Engineer: The target is the DUF2591 domain-containing protein from Rhizobium.
Target sequence: MNIVDVIKDLNSANEGTRVLDEQLAQLLGWARRTKSLSDVSKGEKKAKEPWHSGDSPDPRKVPFYTSNLGHAFQFAEELCPRARLGSSWEDRRGSARINDDRYVQAATPQIALCIAALMTAMRGGLFSQPSS
Starting binder sequence: QSFFDFLDDDDEKRIEEAFKELDDFMKTFSKYRIYFEYFPRTGEIIIEIYDPDKNKIAEAKIDLSGSPKQILEIVKKMKEKLAKQ

Predicted starting complex, target first:
């Protein structure tokens, strides 16, 4: 998964989606939960609450980062824990700013904030590991 | 460690409601620029309202060391103020 491609998808989005939320969660280290024997015996084809955060064994629902404003701030804080985080609706678009950086525009404040956080984290070297 | 990491279940619900109300407020009055700024290091929140001519017409400062209820109450007061214009 490429952070630049996630930013492109966020820039292209007209609204938040669970696909985008899952992509953002994966960038934070979330992983899909392995299907349990209990789930199989109930006839379920995939695990209930299929995600967990980092090395925690407990299943968790991926936050609605791209559609819930509080969750978007949570995403930005996790990537940029010492930054000032700002956001607004401006007419019919969202805007966000981290510290004194240039404002980021997107369809909604939630999406704009997610983009701004990713761009700031990239600039800080958080995602600098090559895939090769 | 973030502000969100120290919330109990009741505070999480109130924060969720406050951000939902804030989003609705910002969107409903989007011709005004309603800017929400949060600084986790100090727990400071600033809400600023700019009119369509970009003049700052209102400001509220909140210290989250208190209670998440303050966000909801301030947002409600600001909404009522703008709605009566």
């Amino acid at each position: 998964m490429n952070i630049v491609d996630v930013i492109k998808d966020l820039n292209s989005a007209n609204e938040g989606t669970r696909v985008l939320d899952e992509q953002l969660a994966q960038l934070l280290g979330w992983a899909r939960r392995t299907k349990s024997l209990s789930d199989v015996s109930k006839g379920e084809k995939k695990a209930k609450e299929p995600w967990h955060s980092g090395d925690s064994p407990d299943p968790r629902k991926v936050p609605f980062y791209t559609s819930n404003l509080g969750h978007a701030f949570q995403f930005a804080e996790e990537l940029c824990p010492r930054a000032r985080l700002g956001s607004s609706w401006e007419d019919r678009r969202g805007s966000a700013r981290i510290n004194d950086d240039r404002y980021v525009q997107a369809a909604t404040p939630q999406i704009a904030l997610c983009i701004a956080a990713l761009m700031t984290a990239m600039r800080g070297g958080l995602f600098s590991q090559p895939s090769s | 460690q973030s502000f969100f990491d120290f919330l109990d279940d009741d505070d999480e619900k109130r924060i969720e409601e406050a951000f939902k109300e804030l989003d609705d407020f910002m969107k409903t009055f989007s011709k005004y620029r309603i800017y929400f700024e949060y600084f986790p290091r100090t727990g400071e929140i600033i809400i600023e309202i700019y009119d369509p001519d970009k003049n700052k017409i209102a400001e509220a400062k909140i210290d989250l060391s208190g209670s998440p209820k303050q966000i909801l109450e301030i947002v409600k007061k600001m909404k009522e103020k703008l709605a009566k214009q």

Analyst: Structures and outcomes alike are computed here: binding is estimated from scores on predicted interfaces, and nothing has been measured.

Engineer: The first step makes three swaps in the binder: F3L, Y32F and Y35F. F3 makes a backbone hydrogen bond to target E77, Y32 sits in a loop near target W89 with little contact, and Y35, on the first strand, lies against target G86, S87 and S88. Does this variant represent an improvement in binding to the target?

Analyst: Yes, a predicted improvement. F35 keeps the old contacts and adds target Y103, while L3 loses its hold on E77 and F32 stays marginal. A plausible reason is that a ring without a hydroxyl suits the contact with Y103, though the three swaps came together. All three carry forward into the running best.

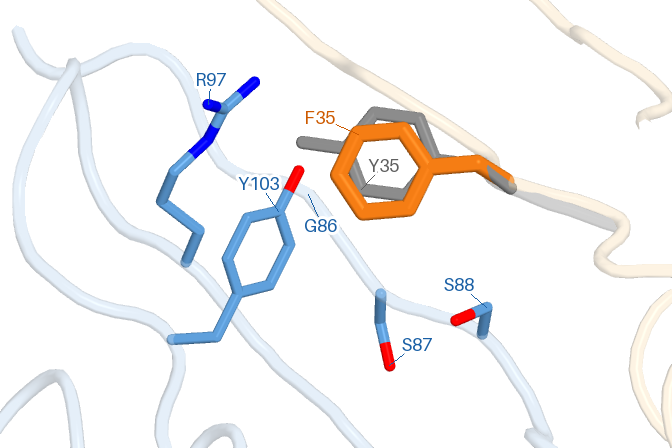
Y35F beside target residues G86, S87, S88, R97 and Y103; the old side chain is gray, the new one orange and the target's residues blue. These views use one predicted model apiece and draw its polar contacts as dashes; the text follows the consensus of the predictions, so the two can differ.

Engineer: Next come S2T, E16F and R33D. S2 hydrogen-bonds to target E77, and E16, on the first helix, only grazes target H71. R33, on the first strand, forms a salt bridge with target E90 and also contacts target Y103. What is the direction of any change in binding?

Analyst: Sharply downward, by prediction. T2 rests on target E77 and P81, and F16 gains contact with target G70, H71 and Q74. D33, however, sits near target E90 and D91, both negative like itself. That repulsion, in place of a salt bridge, probably accounts for much of the loss. None of these swaps is kept.

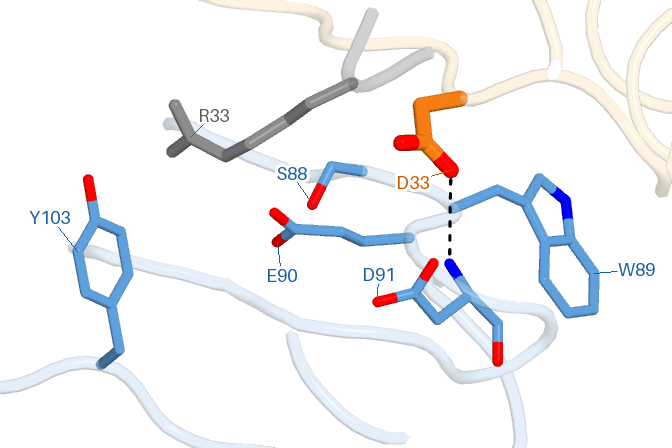
R33D beside target residues S88, W89, E90, D91 and Y103.

Engineer: This step combines S2T, F4L and R33D. S2 and R33 have the contacts just described, and F4 lies in a loop against target G70, F73, Q74 and E77. Where does the variant land relative to the running best?

Analyst: Far below it, according to the model. The predicted complex is too uncertain to say where the new side chains go, so contacts can't explain the result. Swapping positive for negative opposite target E90 is a reasonable suspect, but F4L and S2T can't be judged separately here. The running best stays put.

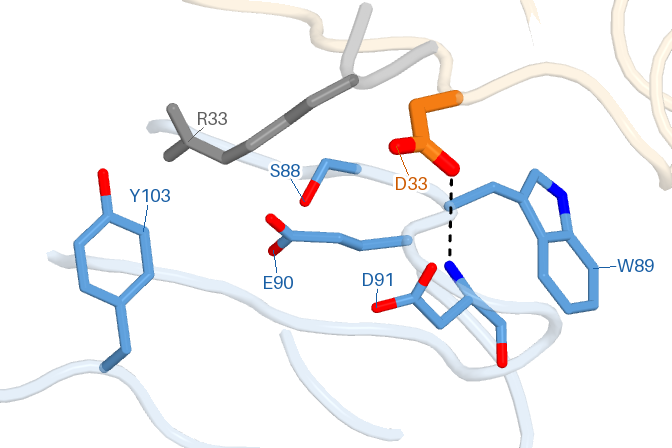
R33D beside target residues S88, W89, E90, D91 and Y103.

Engineer: Now R33F, F35Q and F39H, all on the first strand. R33 pairs with target E90, F35 covers target G86, S87, S88 and Y103, and F39 sits against target R84. Can I order this one without worrying about losing binding?

Analyst: No, binding likely drops, though not as steeply as in the previous step. F33 touches target S88 and E90 without a charge to offer, Q35 keeps only a hydrogen bond to target Y103, and H39 still contacts target R84. The likely cost is the lost salt bridge plus the lost aromatic surface at 35; the step can't divide the blame. The running best is unchanged.

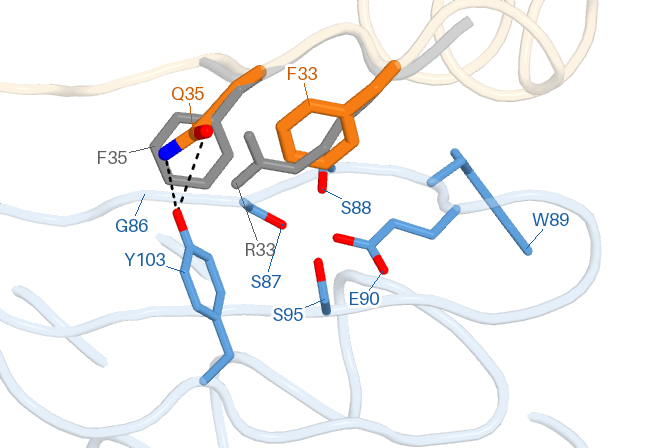
R33F and F35Q beside target residues G86, S87, S88, W89, E90, S95 and Y103.

Engineer: The next swaps are D23T, R33L and Y38F. D23, on the first helix, touches target L69 and hydrogen-bonds to target W89 and Q110. R33 pairs with target E90. Y38 hydrogen-bonds to target E77 and pairs backbone to backbone with target L85. True or false: this makes the binder a weaker binder of the target?

Analyst: True, it becomes much weaker by prediction. The modelled placement is again too unsure to read new contacts from. Leucine can't replace arginine's charge, and both other swaps remove polar groups that had partners, so any of the three could contribute. Nothing carries forward.

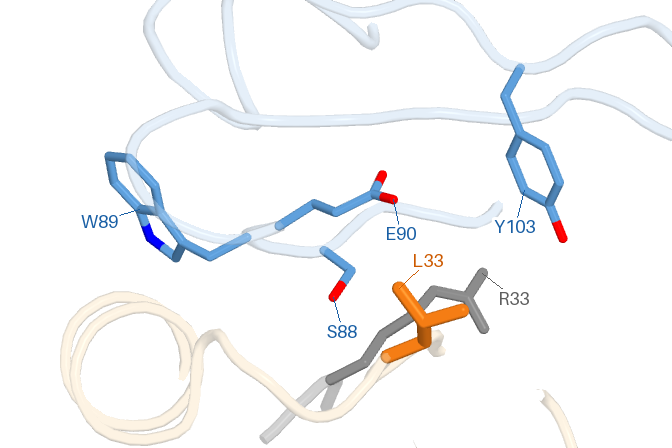
R33L beside target residues S88, W89, E90 and Y103.

Engineer: Here the swaps are M26F, R33H and F36W. M26 lies on target S88 and W89, R33 pairs with target E90, and F36 touches target F73 while its backbone pairs with that of target S87. Is this an improvement?

Analyst: No, a large predicted regression. W36 reaches much further, to target L69, F73, L85, G86, S87 and L113, and F26 contacts target L69, W89 and P109. H33 still touches target E90 but loses the salt bridge, which may outweigh the added aromatic contact. The swaps are dropped together, so W36 itself remains untested.

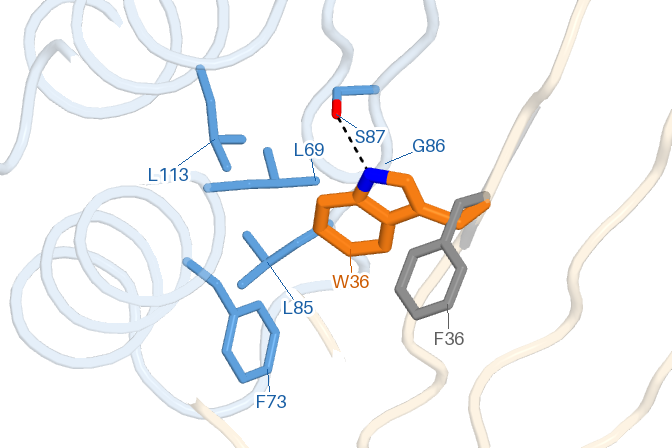
F36W beside target residues L69, F73, L85, G86, S87 and L113.

Engineer: This step has F4L, S30R and F36W. F4 touches target G70, F73, Q74 and E77. S30 sits by target W89 and D91, with hydrogen bonds to the D91 backbone, and F36 touches target F73. Which way does binding move?

Analyst: Upward: binding is predicted to improve. W36 now covers target F73, L85, G86, S87 and L113 and hydrogen-bonds to S87. R30 keeps target W89 and the D91 backbone, while L4 settles for target F73 and E77. The wide tryptophan surface is a likely contributor, here with R33 intact, but the step doesn't isolate it. L4, R30 and W36 all join the running best.

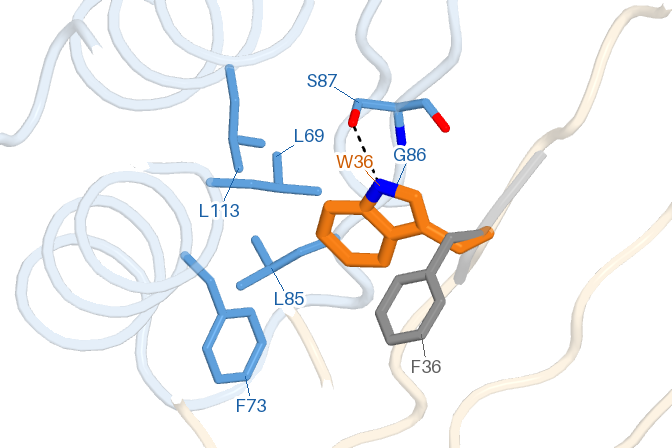
F36W beside target residues L69, F73, L85, G86, S87 and L113.

Engineer: On that new background come F19L, D23Q and R33D. F19 touches target L69, G70 and F73, D23 now touches only target L69, and R33 keeps its salt bridge with target E90. Where does this land relative to the running best?

Analyst: Well below it, as modelled. L19 holds the same three target residues, and Q23 even gains hydrogen bonds to the backbones of target S67 and L69. D33 again sits beside target E90 and D91, so like charges are the likeliest problem. The running best stands.

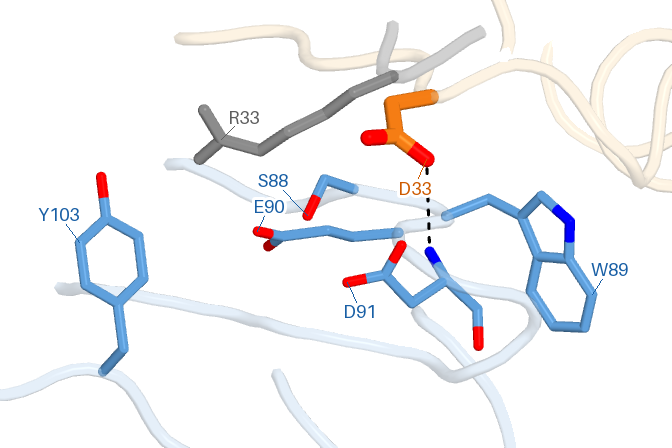
R33D beside target residues S88, W89, E90, D91 and Y103.

Engineer: Now F6E, R33D and K84A. Neither F6 nor K84 has a steady contact with the target; R33 has its salt bridge with target E90 and hydrogen bond to target Y103. Can I order it without worrying about losing binding?

Analyst: No, binding likely drops. E6 and A84 still touch nothing on the target, while D33 lies close to target D91, negative against negative. This is the clearest hint so far about R33D, since its companions sit away from the interface, though they could still affect the binder's own fold. The running best keeps R33.

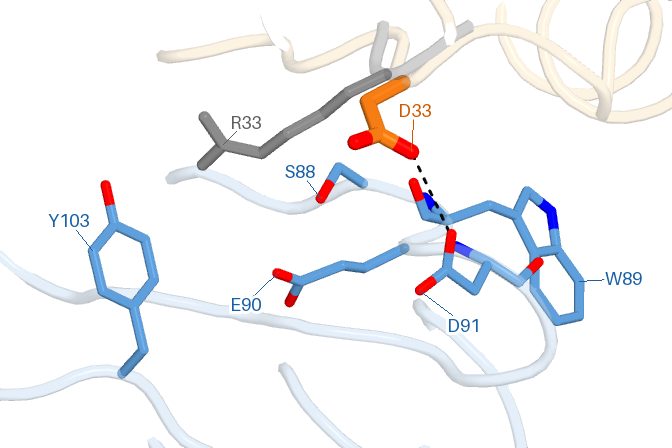
R33D beside target residues S88, W89, E90, D91 and Y103.

Engineer: The swaps are R30P, R33N and Y38F. R30 covers target W89 and hydrogen-bonds to the D91 backbone, R33 pairs with target E90, and Y38 touches target F73 and pairs with the L85 backbone. True or false: the binder becomes weaker?

Analyst: True, and by a wide margin in the prediction. P30 shifts to target R92 with a backbone hydrogen bond to target W89, N33 touches target E90 and the D91 backbone, and F38 keeps target F73 and L85. Two positive charges disappear near target E90 and D91, which probably hurts. All three swaps are discarded.

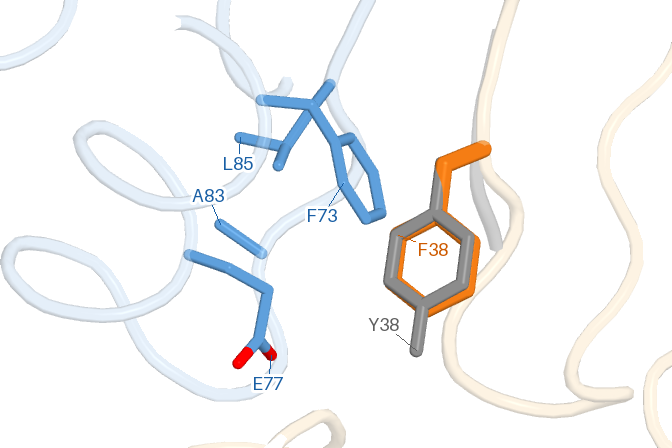
Y38F beside target residues F73, E77, A83 and L85.

Engineer: Next are L3N, R30F and Y38I. L3 barely reaches target E77, R30 covers target W89, and Y38 touches target F73. Does this improve binding?

Analyst: No, a large predicted regression. N3 and F30 have no steady target contact, while I38 holds target F73 and L85 and keeps its backbone pairing. Losing the R30 contacts is a fair explanation, but I38 can't be cleared: its contacts survive, yet the ring is gone. The running best is unchanged.

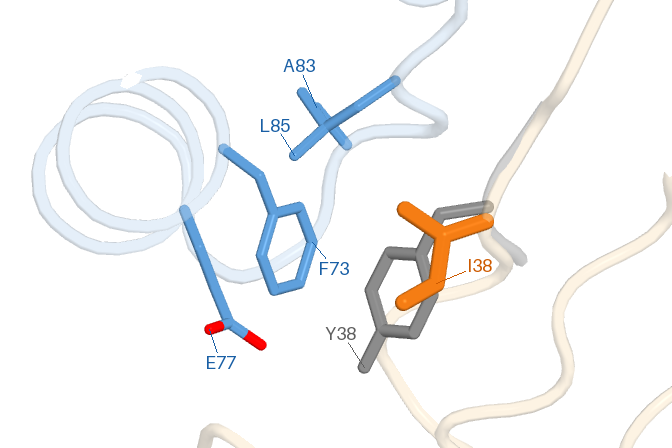
Y38I beside target residues F73, E77, A83 and L85.

Engineer: This one brings Q1H, D23Q and F35H. Q1 grazes target P81 and R82, D23 touches target L69, and F35 covers target G86, S87, S88 and Y103. What direction does binding take?

Analyst: Downward, by prediction. H35 keeps target G86, S87 and S88 and adds hydrogen bonds at S87 and S88, but loses Y103. Q23 gains bonds to the backbones of target S67 and L69, and H1 touches nothing steadily. The extra hydrogen bonds evidently don't compensate in the model; a more polar ring at 35 may be the poorer fit. The swaps go no further.

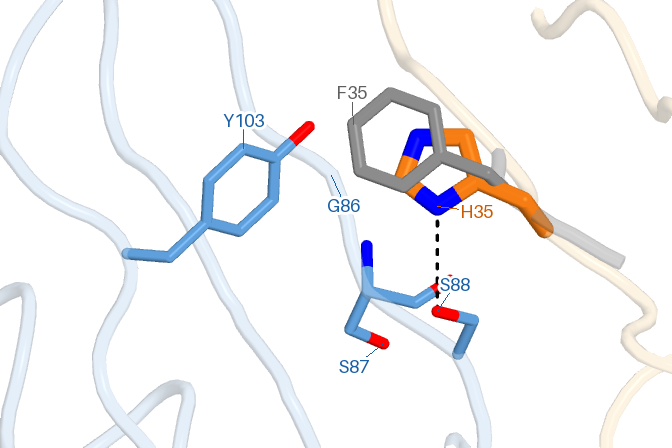
F35H beside target residues G86, S87, S88 and Y103.

Engineer: Now R30N, R33A and F35Y. R30 covers target W89, R33 pairs with target E90, and F35 spans target G86, S87, S88 and Y103. Where does it land?

Analyst: Far below the running best, as computed. N30 keeps only a backbone hydrogen bond to target W89, A33 still touches target E90 but has no charge, and Y35 is left with target S88. Removing both arginines beside an acidic patch is the probable cause, and Y35 isn't separated from it. The running best holds.

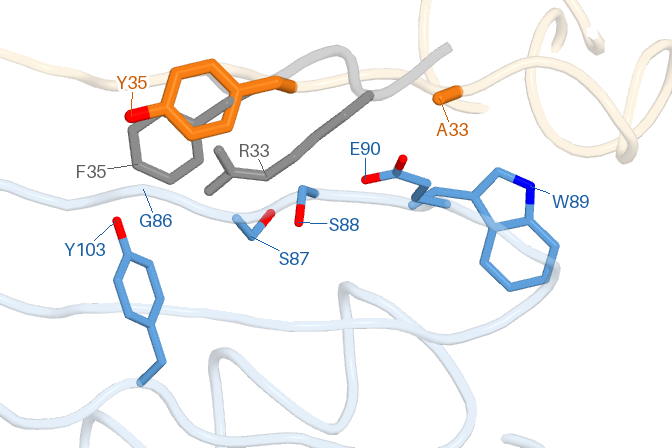
F35Y and R33A beside target residues G86, S87, S88, W89, E90 and Y103.

Engineer: The swaps here are R33Y, Y38V and P40D. R33 pairs with target E90, Y38 touches target F73, and P40 lies on target R82, A83 and R84. Is it safe to order?

Analyst: No, binding likely drops a long way. The whole binder shifts in the model. Y33 moves onto target G86, S87, S88, S95, A96 and Y103, V38 barely reaches the target, and D40 gains a salt bridge with target R82. That new charge pair doesn't rescue the design, perhaps because the one at target E90 is lost. Nothing is kept.

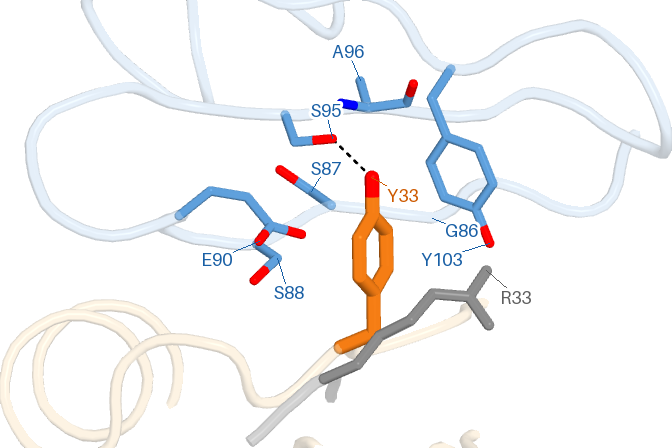
R33Y beside target residues G86, S87, S88, E90, S95, A96 and Y103, with the old binder laid onto the new pose.

Engineer: This step is E16R, R30F and I34L. E16 hydrogen-bonds to target H71, R30 covers target W89, and I34 only brushes target S87, S88 and W89. True or false: it binds more weakly?

Analyst: True, much more weakly by prediction. R16 still touches target H71 but without the hydrogen bond, F30 moves to target R92, and L34 gains a backbone pairing with target W89. Losing polar contacts at both 16 and 30 may explain the drop. The running best remains.

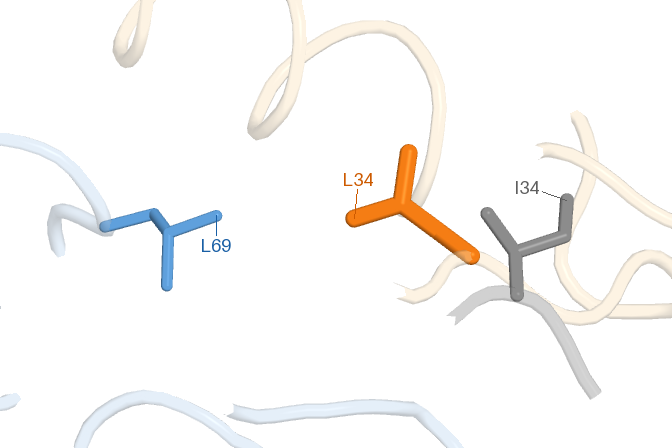
I34L beside target residue L69.

Engineer: The swaps are L3F, F35Y and P40Y. L3 barely reaches target E77, F35 covers target G86, S87, S88 and Y103, and P40 touches target R82, A83 and R84. Is this an improvement?

Analyst: No; predicted binding is neither better nor worse. F3 regains a backbone hydrogen bond to target E77, Y35 keeps everything but Y103, and Y40 holds only target R82. Small gains and losses may cancel. With no advantage, the swaps aren't adopted.

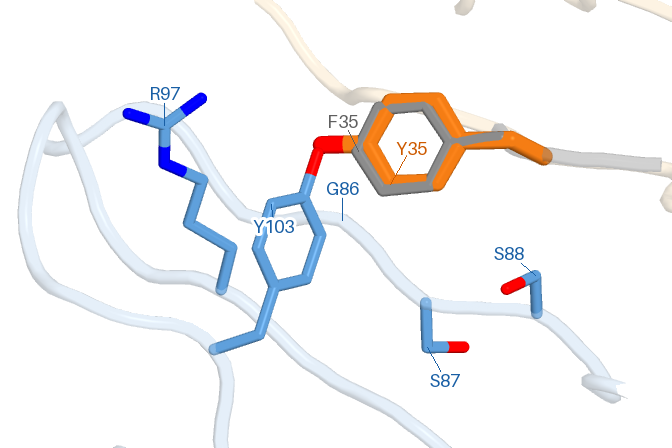
F35Y beside target residues G86, S87, S88, R97 and Y103.

Engineer: Which design finishes as the overall best?

Analyst: The one carrying F3L, F4L, S30R, Y32F, Y35F and F36W, predicted to bind far better than the start.
Final binder sequence: QSLLDFLDDDDEKRIEEAFKELDDFMKTFRKFRIFWEYFPRTGEIIIEIYDPDKNKIAEAKIDLSGSPKQILEIVKKMKEKLAKQ

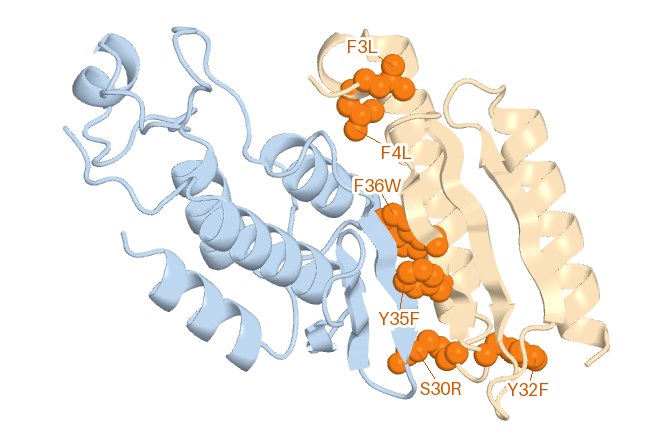
The whole final complex, with the target pale blue, the binder pale orange and the side chains that differ from the start as orange spheres.

Engineer: So what does this target want from a binder?

Analyst: Above all, the predictions favor a positive charge at 33, facing target E90. Aspartate, phenylalanine, leucine, histidine, asparagine, alanine and tyrosine all appear there only in weaker variants. Each had company, but R33D fell even when its partners touched nothing on the target. Avoid a negative charge here most of all.

Position 35 favors a flat aromatic over target G86, S87, S88 and Y103. Phenylalanine is the safe choice, tyrosine appears in one variant that holds level and one that falls, and glutamine and histidine appear only in weaker ones. Position 36 seems to favor tryptophan, filling the surface around target F73, L85 and L113, provided R33 stays; that rests on one gain and one loss, both in mixed steps.

At 30, arginine suits target W89 and the D91 backbone; proline, asparagine and phenylalanine appear only in losing variants. Keeping Y38, D23 and E16 is also the cautious choice, since every variant that changes them falls, though never alone. Position 4 accepts leucine in the best design, and position 3 seems to tolerate leucine or phenylalanine. E37, paired with target R84, was never changed, so its importance is only an inference from charge.

The broader lesson is that extra contacts don't make up for losing a well-matched charge: several variants gain hydrogen bonds or surface and are still predicted to bind worse.